# Fitting a nanobody to the pocket of FKBP2

A pocket lined with aromatic rings and rimmed by charged and polar loops poses a double problem. A binder must fill the greasy interior while offering partners to the polar groups it shields from water. Here the pocket belonged to the FKBP-type domain of bovine FKBP2, a peptidyl-prolyl cis-trans isomerase, and the binder was a nanobody. Every structure and binding outcome described here was computed, not measured.

Target sequence: GDVLHMHYTGKLEDGTEFDSSLPQNQPFVFSLGTGQVIKGWDQGLLGMCEGEKRKLVIPSELGYGERGAPPKIPGGATLVFEVELLKIE

Starting nanobody: EVQLVESGGGLVQAGGSLRLSCAASGFNFGRNIMYWYRQAPGKQRVVVASISTDGDTDYSNSVKGRFTISRDNAKNTVYLQMNSLKPEDTAVYYCARFQPPYPEDERHWGQGTQVTVSS

Predicted starting complex, target first:
Amino acid sequence: GDVLHMHYTGKLEDGTEFDSSLPQNQPFVFSLGTGQVIKGWDQGLLGMCEGEKRKLVIPSELGYGERGAPPKIPGGATLVFEVELLKIE
Amino acid sequence: EVQLVESGGGLVQAGGSLRLSCAASGFNFGRNIMYWYRQAPGKQRVVVASISTDGDTDYSNSVKGRFTISRDNAKNTVYLQMNSLKPEDTAVYYCARFQPPYPEDERHWGQGTQVTVSS
């Protein structure tokens, strides 16, 4: 239920980047554990502390499944997120 | 609240052209991948085109070479230029948005805009 302020960079397993919050320097803000984000984030971000950086390797069943999110995320893709927790509210 | 409002549809002869627009509000448009979907009578809604935040595009095989998706981030608007229209392009056209890491299972659809292509 906590509200987190995060920077992230999302990549495919081969290192191809599909999204990042860093170029616009605007943190992504969401409520953890409430389904506002993919399951891999709700599970993988538990217990993070402010200032912590974490690497998430998210299998497709906890991400976008067989469908993916084209054009950048193909079906069945494993997602690699590099995240930094900036603030907990 | 997220709002997507499609416009620009109509009746057109085969071989003709239409330009669809989708006005977006209630979210950070520049951070979202934008999509055009269509739904023909009795069929499932299917994606026809997408455009990423950095301008990369993707098209279904059935429209490739005939349709062009574009975006204007200053106006929070996505466009679909449809050329060389065929009767099989007849459908209600919808726009949609996506931003990782949001889950895909919540969709935001407008009312759609009807495109009818007569032979």

Residues are numbered sequentially along each chain, without an antibody numbering scheme. In the starting model, the binder's CDR3 loop entered the pocket while CDR1 and CDR2 met the rim. Each step made swaps in the working design, meaning the best one so far.

## 1. Leucine in place of Tyr35, tyrosine in place of Arg107

The binder's Tyr35 hydrogen-bonded to the backbone of target Pro70, while Arg107 had no lasting partner. The pair of swaps was predicted to be damaging and was dropped. The complex could not be modelled reliably. Leucine lacks tyrosine's hydroxyl, so a lost hydrogen bond was a plausible cause, though neither swap was tested alone.

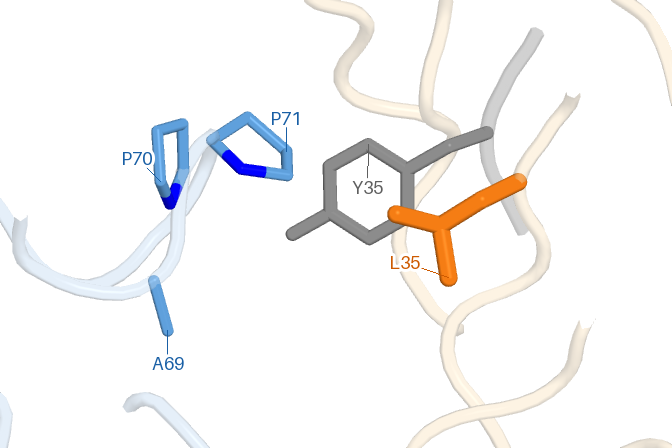
Leucine in place of Tyr35 near target Ala69, Pro70 and Pro71, with the old side chain gray, the new one orange and target residues blue. The close-ups each come from a single predicted structure, whose polar contacts are dashed; the discussion ignores those that don't recur across predictions.

## 2. Glutamate in place of Arg31, methionine in place of Tyr35

In CDR1, Arg31 formed a salt bridge with target Asp19, hydrogen-bonded to Tyr8 and the Ser20 backbone, and rested against Gln24. Binder Tyr35 held the target's Pro70 backbone.

This variant was computed to be unfavorable and was set aside, with no trustworthy pose. Glutamate may have repelled Asp19, and methionine could not supply the hydroxyl.

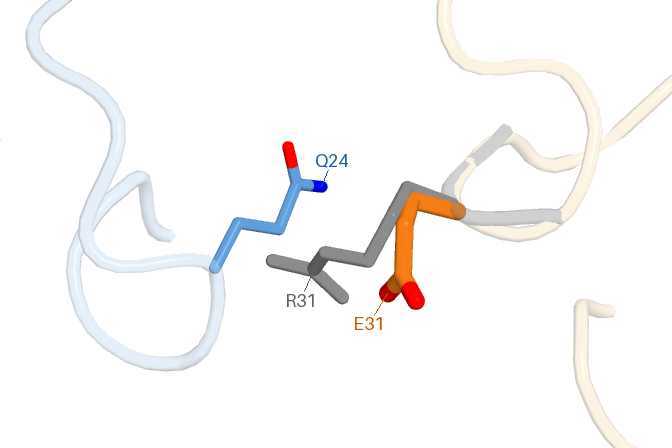
Glutamate in place of Arg31 near target Gln24, with the old binder laid onto the new pose.

## 3. Histidines in place of Gly30 and Pro100

The binder's Gly30 made no consistent contact. Pro100, in CDR3, lay against target Phe18 and hydrogen-bonded through its backbone to Tyr8. The swaps were predicted to be neutral, so the working design stood.

His100 kept those contacts, reached target Asp19, Tyr64 and Ile73, and hydrogen-bonded to Asp19. Losses elsewhere, including the salt bridge from binder Glu104 to target Arg67, may have offset this, as may the cost of burying a polar ring.

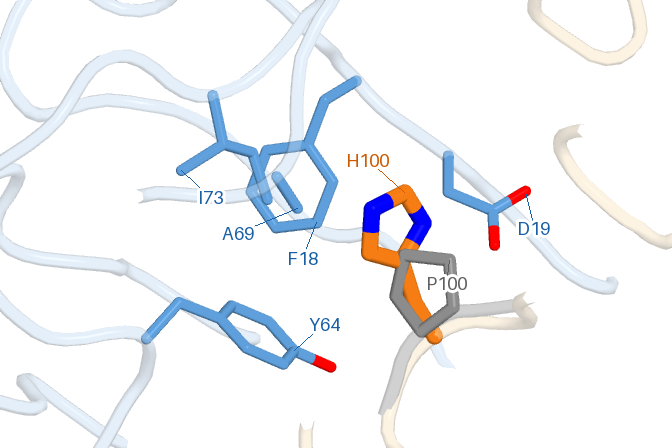
Histidine in place of Pro100 among target Phe18, Asp19, Tyr64 and Ile73.

## 4. Phenylalanine in place of Pro103

Further along CDR3, Pro103 sat against target Gln36 and Val37. The swap was predicted to be tolerated, without gain, and was not kept. Unlike proline, phenylalanine has a backbone NH, and a backbone hydrogen bond to Gln36 appeared alongside contacts with target Val37 and Ile38. Binder Glu104 again lost its salt bridge, so gains and losses perhaps cancelled.

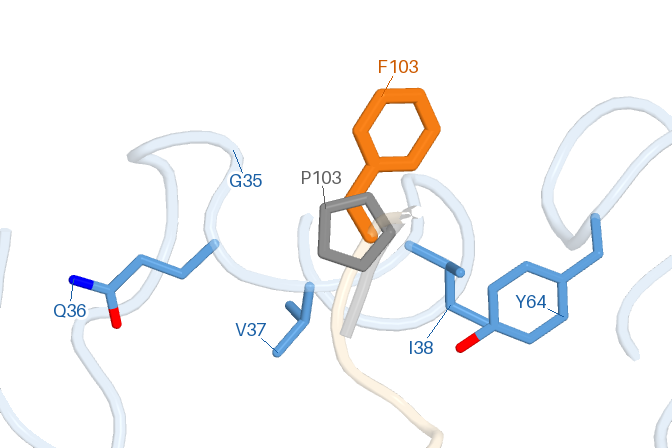
Phenylalanine in place of Pro103 beside target Gln36, Val37 and Ile38.

## 5. Leucine in place of Pro100, isoleucine in place of Arg107

Pro100 touched target Phe18 and bonded to Tyr8, whereas binder Arg107 had no regular contact. Together the swaps were predicted to be strongly advantageous, and both entered the working design.

Leu100 preserved the backbone bond and spread across target Phe18, Asp19, Tyr64 and Ile73. Histidine had reached the same residues without benefit, suggesting that this largely hydrophobic patch preferred a nonpolar occupant. Ile107 found no steady partner, but an indirect contribution could not be excluded.

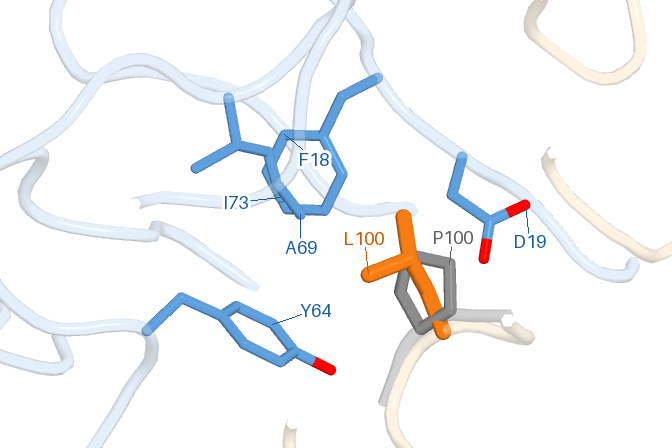
Leucine in place of Pro100 among target Phe18, Asp19, Tyr64 and Ile73.

## 6. Leucine in place of Phe98

Early in CDR3, Phe98 leaned on target Tyr64. Replacing it was computed to make little difference, and phenylalanine stayed. Leu98 only grazed target Tyr64 and Ala69, which suggested that close contact here contributed little.

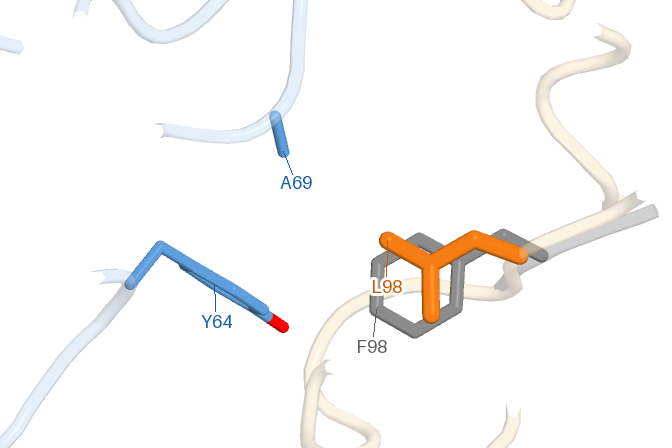
Leucine in place of Phe98 near target Tyr64 and Ala69.

## 7. Serine in place of Gly30, leucine in place of Phe98

Gly30 now brushed target Gln24, and Phe98 still met target Tyr64. This combination was predicted to be tolerated but no better, and was left behind. Ser30 had no stable partner and Leu98 again made only glancing contact, so neither position appeared to bear much load.

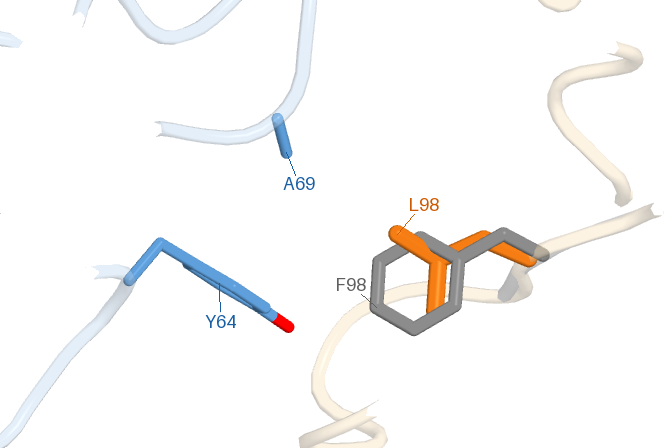
Leucine in place of Phe98, in the double swap, beside target Tyr64 and Ala69.

## 8. Tyrosine in place of Glu104

In the working design, Glu104 of CDR3 only skimmed target Tyr64 and Arg67. The computed outcome was essentially unchanged, and the swap was not adopted. Tyr104 settled against Arg67, perhaps just repaying the loss of a negative charge near that arginine.

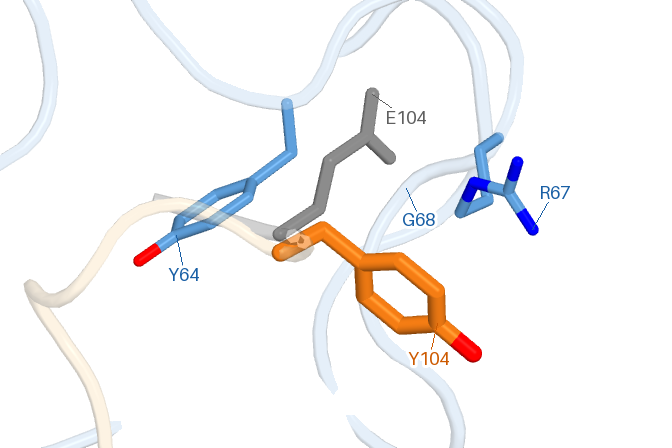
Tyrosine in place of Glu104 near target Tyr64, Arg67 and Gly68.

## 9. Swaps at positions 30, 31, 52 and 101

This step put serine in place of Gly30, leucine in place of Arg31, isoleucine in place of Ser52 and tyrosine in place of Pro101. Gly30 bordered target Gln24, Arg31 engaged target Tyr8, Asp19 and Gln24, and Ser52 met target Pro71 and Lys72. Pro101 nestled among the pocket's Tyr8, Phe28 and Trp41, its backbone bonding to Ile38 and Tyr64.

The set was predicted to be severely damaging and was discarded. No dependable pose emerged. Tyrosine may have been too large for the proline's niche, and leucine could not keep the salt bridge, but the blame could not be apportioned.

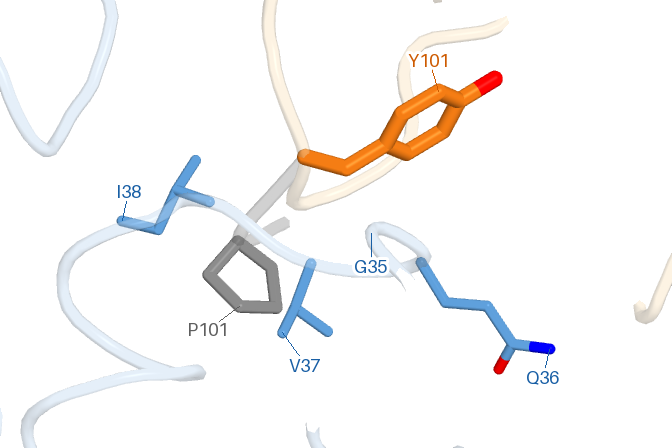
Tyrosine in place of Pro101 near target Gln36, Val37 and Ile38, with the old binder laid onto the new pose.

## 10. Swaps at positions 56, 58, 102 and 103

CDR2 received serine in place of Asp56, which formed a salt bridge with target Lys72, and tyrosine in place of Asp58, which touched target Pro71. CDR3 received leucine in place of Tyr102, a partner of target Phe28 and Tyr64, and asparagine in place of Pro103, beside target Gln36 and Val37.

The result was computed to be highly unfavorable, and none was retained. Leu102 and Asn103 largely preserved their predecessors' contacts, and Tyr58 covered target Pro70 and Pro71. However, Ser56 gave up the salt bridge, binder Ser52 left Lys72, and binder Tyr35 lost its bond to Pro70. Disruption along this rim loop seemed the likeliest cause.

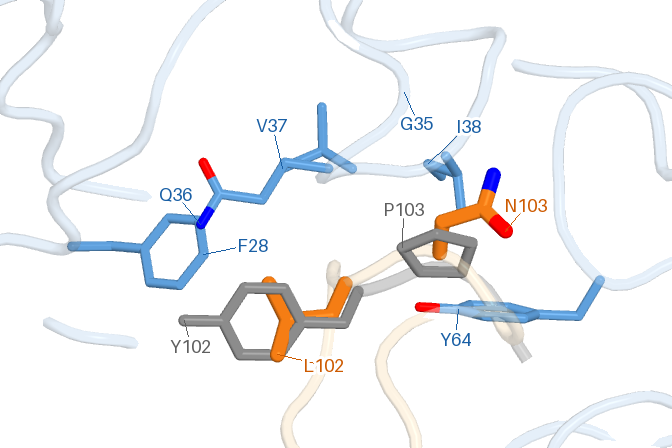
Leucine in place of Tyr102 and asparagine in place of Pro103 near target Phe28, Gln36, Val37 and Tyr64.

## 11. Swaps at positions 28, 103, 104 and 106

The binder took threonine in place of Asn28, serine in place of Pro103, tyrosine in place of Glu104 and leucine in place of Glu106. Asn28 had hydrogen-bonded to target Gln26, Pro103 had met target Gln36 and Val37, and Glu104 had skimmed target Tyr64 and Arg67. Glu106 lacked a steady partner.

This group was computed to be favorable and became the working design. Thr28 let go of Gln26, but Ser103 made a backbone hydrogen bond with Gln36, which Leu106 also touched. Tyr104 lay against target Tyr64, Arg67 and Ala69 and bonded to the Gly68 backbone, while binder Pro101 reached target Phe81. Since tyrosine alone had been neutral, the benefit probably required one or more of its companions.

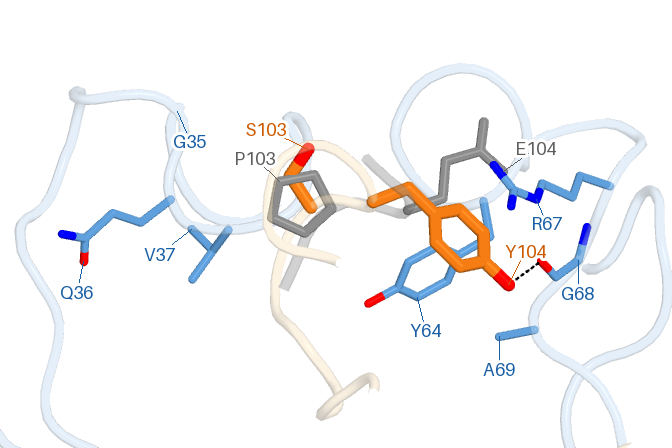
Serine in place of Pro103 and tyrosine in place of Glu104 near target Gln36, Tyr64, Arg67, Gly68 and Ala69.

## 12. Serine in place of Tyr102

Tyr102 rested on target Phe28 and Gln36, with its backbone bonded to Tyr64. Removing the ring was predicted to be tolerated, though without an advantage, so tyrosine remained. Ser102 kept only the backbone bond, implying that the ring was dispensable or that new contacts elsewhere compensated.

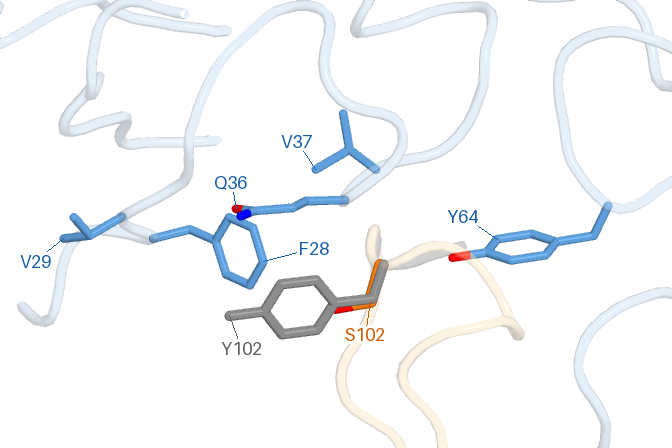
Serine in place of Tyr102 near target Phe28, Gln36 and Tyr64.

## 13. Glycine in place of Tyr102, leucine in place of Tyr104

Tyr102 contacted target Phe28, Gln36 and Tyr64, while Tyr104 engaged target Tyr64, Arg67, Gly68 and Ala69. Losing both rings was computed to be unfavorable, and the working design held.

Gly102 retained its backbone bond, but Leu104 lost Arg67 and the bond to Gly68. Because serine had been tolerated at 102, position 104 was the stronger suspect, although glycine might also have loosened the loop.

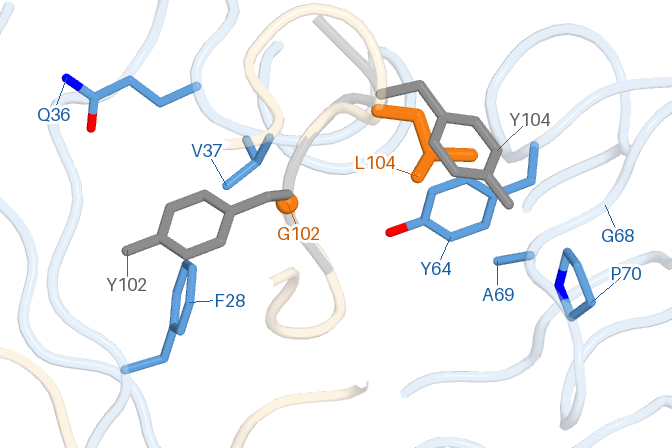
Glycine in place of Tyr102 and leucine in place of Tyr104 near target Phe28, Tyr64, Gly68 and Ala69.

## 14. Tryptophan in place of Tyr104

Tyr104 lay along target Tyr64, Arg67 and Ala69 and bonded to the Gly68 backbone. This single swap was predicted to be advantageous and was carried forward.

Trp104 kept the same partners, and binder Ser103 gained contact with target Val37. The contacts alone hardly explained the gain. Plausibly, the broader indole ring covered the arginine and its neighbors better while still donating a hydrogen bond.

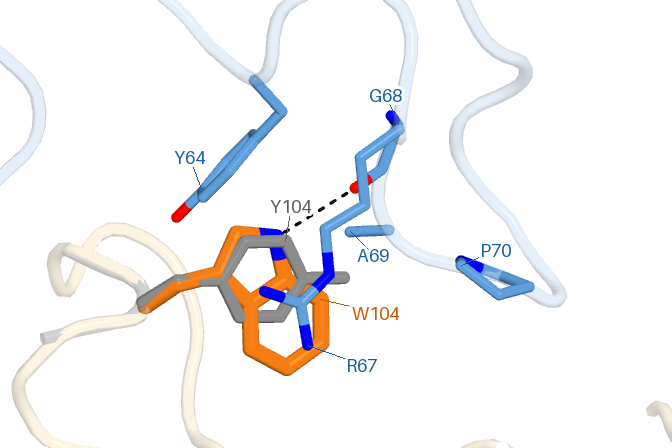
Tryptophan in place of Tyr104 beside target Tyr64, Arg67, Gly68 and Ala69.

## 15. Leucine in place of Ser50

Ser50 of CDR2 made only faint contact with target Pro70 and Pro71. Enlarging it was predicted to be very damaging, so serine stayed. Leu50 pressed against both prolines, but binder Tyr35 lost its hold on Pro70 and binder Ser52 parted from target Lys72. The extra bulk probably wedged these neighbors away.

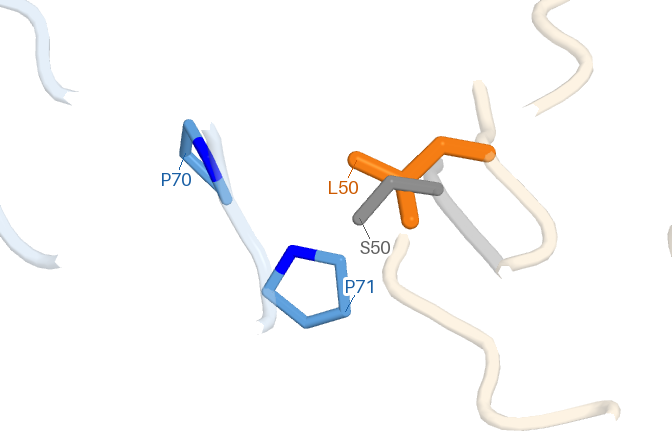
Leucine in place of Ser50 beside target Pro70 and Pro71.

## 16. Swaps at positions 28, 98, 103 and 104

The swaps were asparagine in place of Thr28, leucine in place of Phe98, proline in place of Ser103 and glutamate in place of Trp104. Thr28 had no regular partner, Phe98 met target Tyr64, and Ser103 engaged target Gln36 and Val37. Trp104 held target Tyr64 and the stretch from Arg67 to Ala69.

The combination was computed to be strongly unfavorable and was rejected. Asn28 and Leu98 made only light contact, and Pro103 lost the backbone bond to Gln36. Glu104 formed a salt bridge with Arg67 but surrendered tryptophan's other contacts, and binder Pro101 no longer reached target Phe81. Charge pairing apparently could not make up for these combined losses.

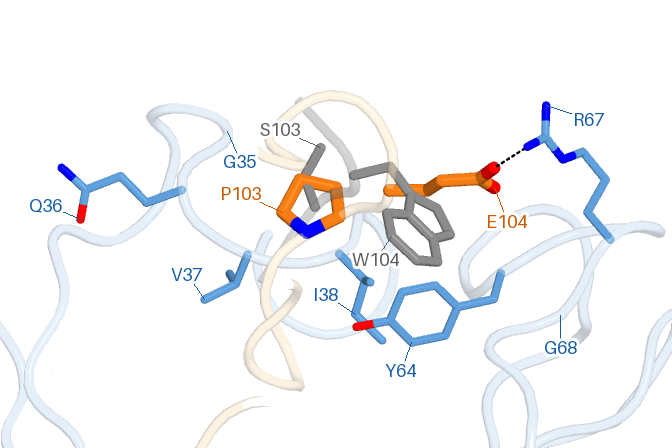
Proline in place of Ser103 and glutamate in place of Trp104 near target Gln36, Val37, Tyr64, Arg67 and Gly68.

## What the target wants from a binder

The best design came from step 14 and was predicted to be far more favorable than the start. It carried Thr28, Leu100, Ser103, Trp104, Leu106 and Ile107.

Final nanobody: EVQLVESGGGLVQAGGSLRLSCAASGFTFGRNIMYWYRQAPGKQRVVVASISTDGDTDYSNSVKGRFTISRDNAKNTVYLQMNSLKPEDTAVYYCARFQLPYSWDLIHWGQGTQVTVSS

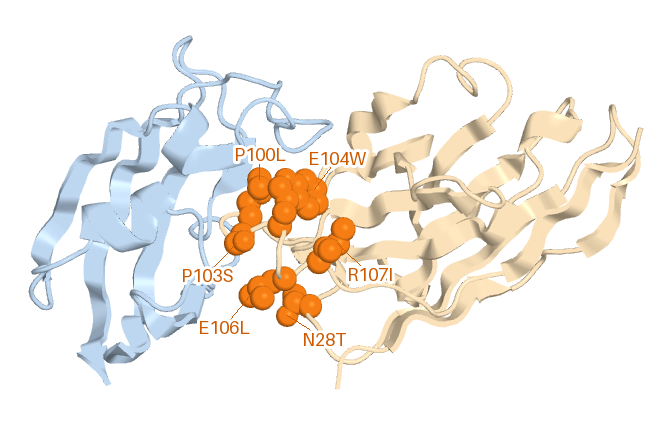
The final complex, with the target pale blue, the binder pale orange and side chains that differ from the start as orange spheres.

In the pocket, the predictions favored a CDR3 combining hydrophobic fit with backbone hydrogen bonds: nonpolar leucine at 100 against target Phe18 and Ile73, and proline retained at 101 among the aromatic rings. At 104 they favored a large aromatic hydrogen-bond donor facing target Arg67 and Gly68, and tryptophan there was the only improvement isolated by a single swap. Binder Ser103 and Leu106, both beside target Gln36, were supported only as part of a group. Positions 30, 98 and 102 were more forgiving.

At the rim, the favored designs kept Arg31 for target Asp19, Tyr35 for the target's Pro70 backbone, Asp54 and Asp56 for target Lys72, and small serines at 50 and 52. The predictions argued directly against bulk at 50. From combined swaps, they also cautioned against enlarging binder Pro101, removing the ring at 104, or stripping the rim of its polar partners.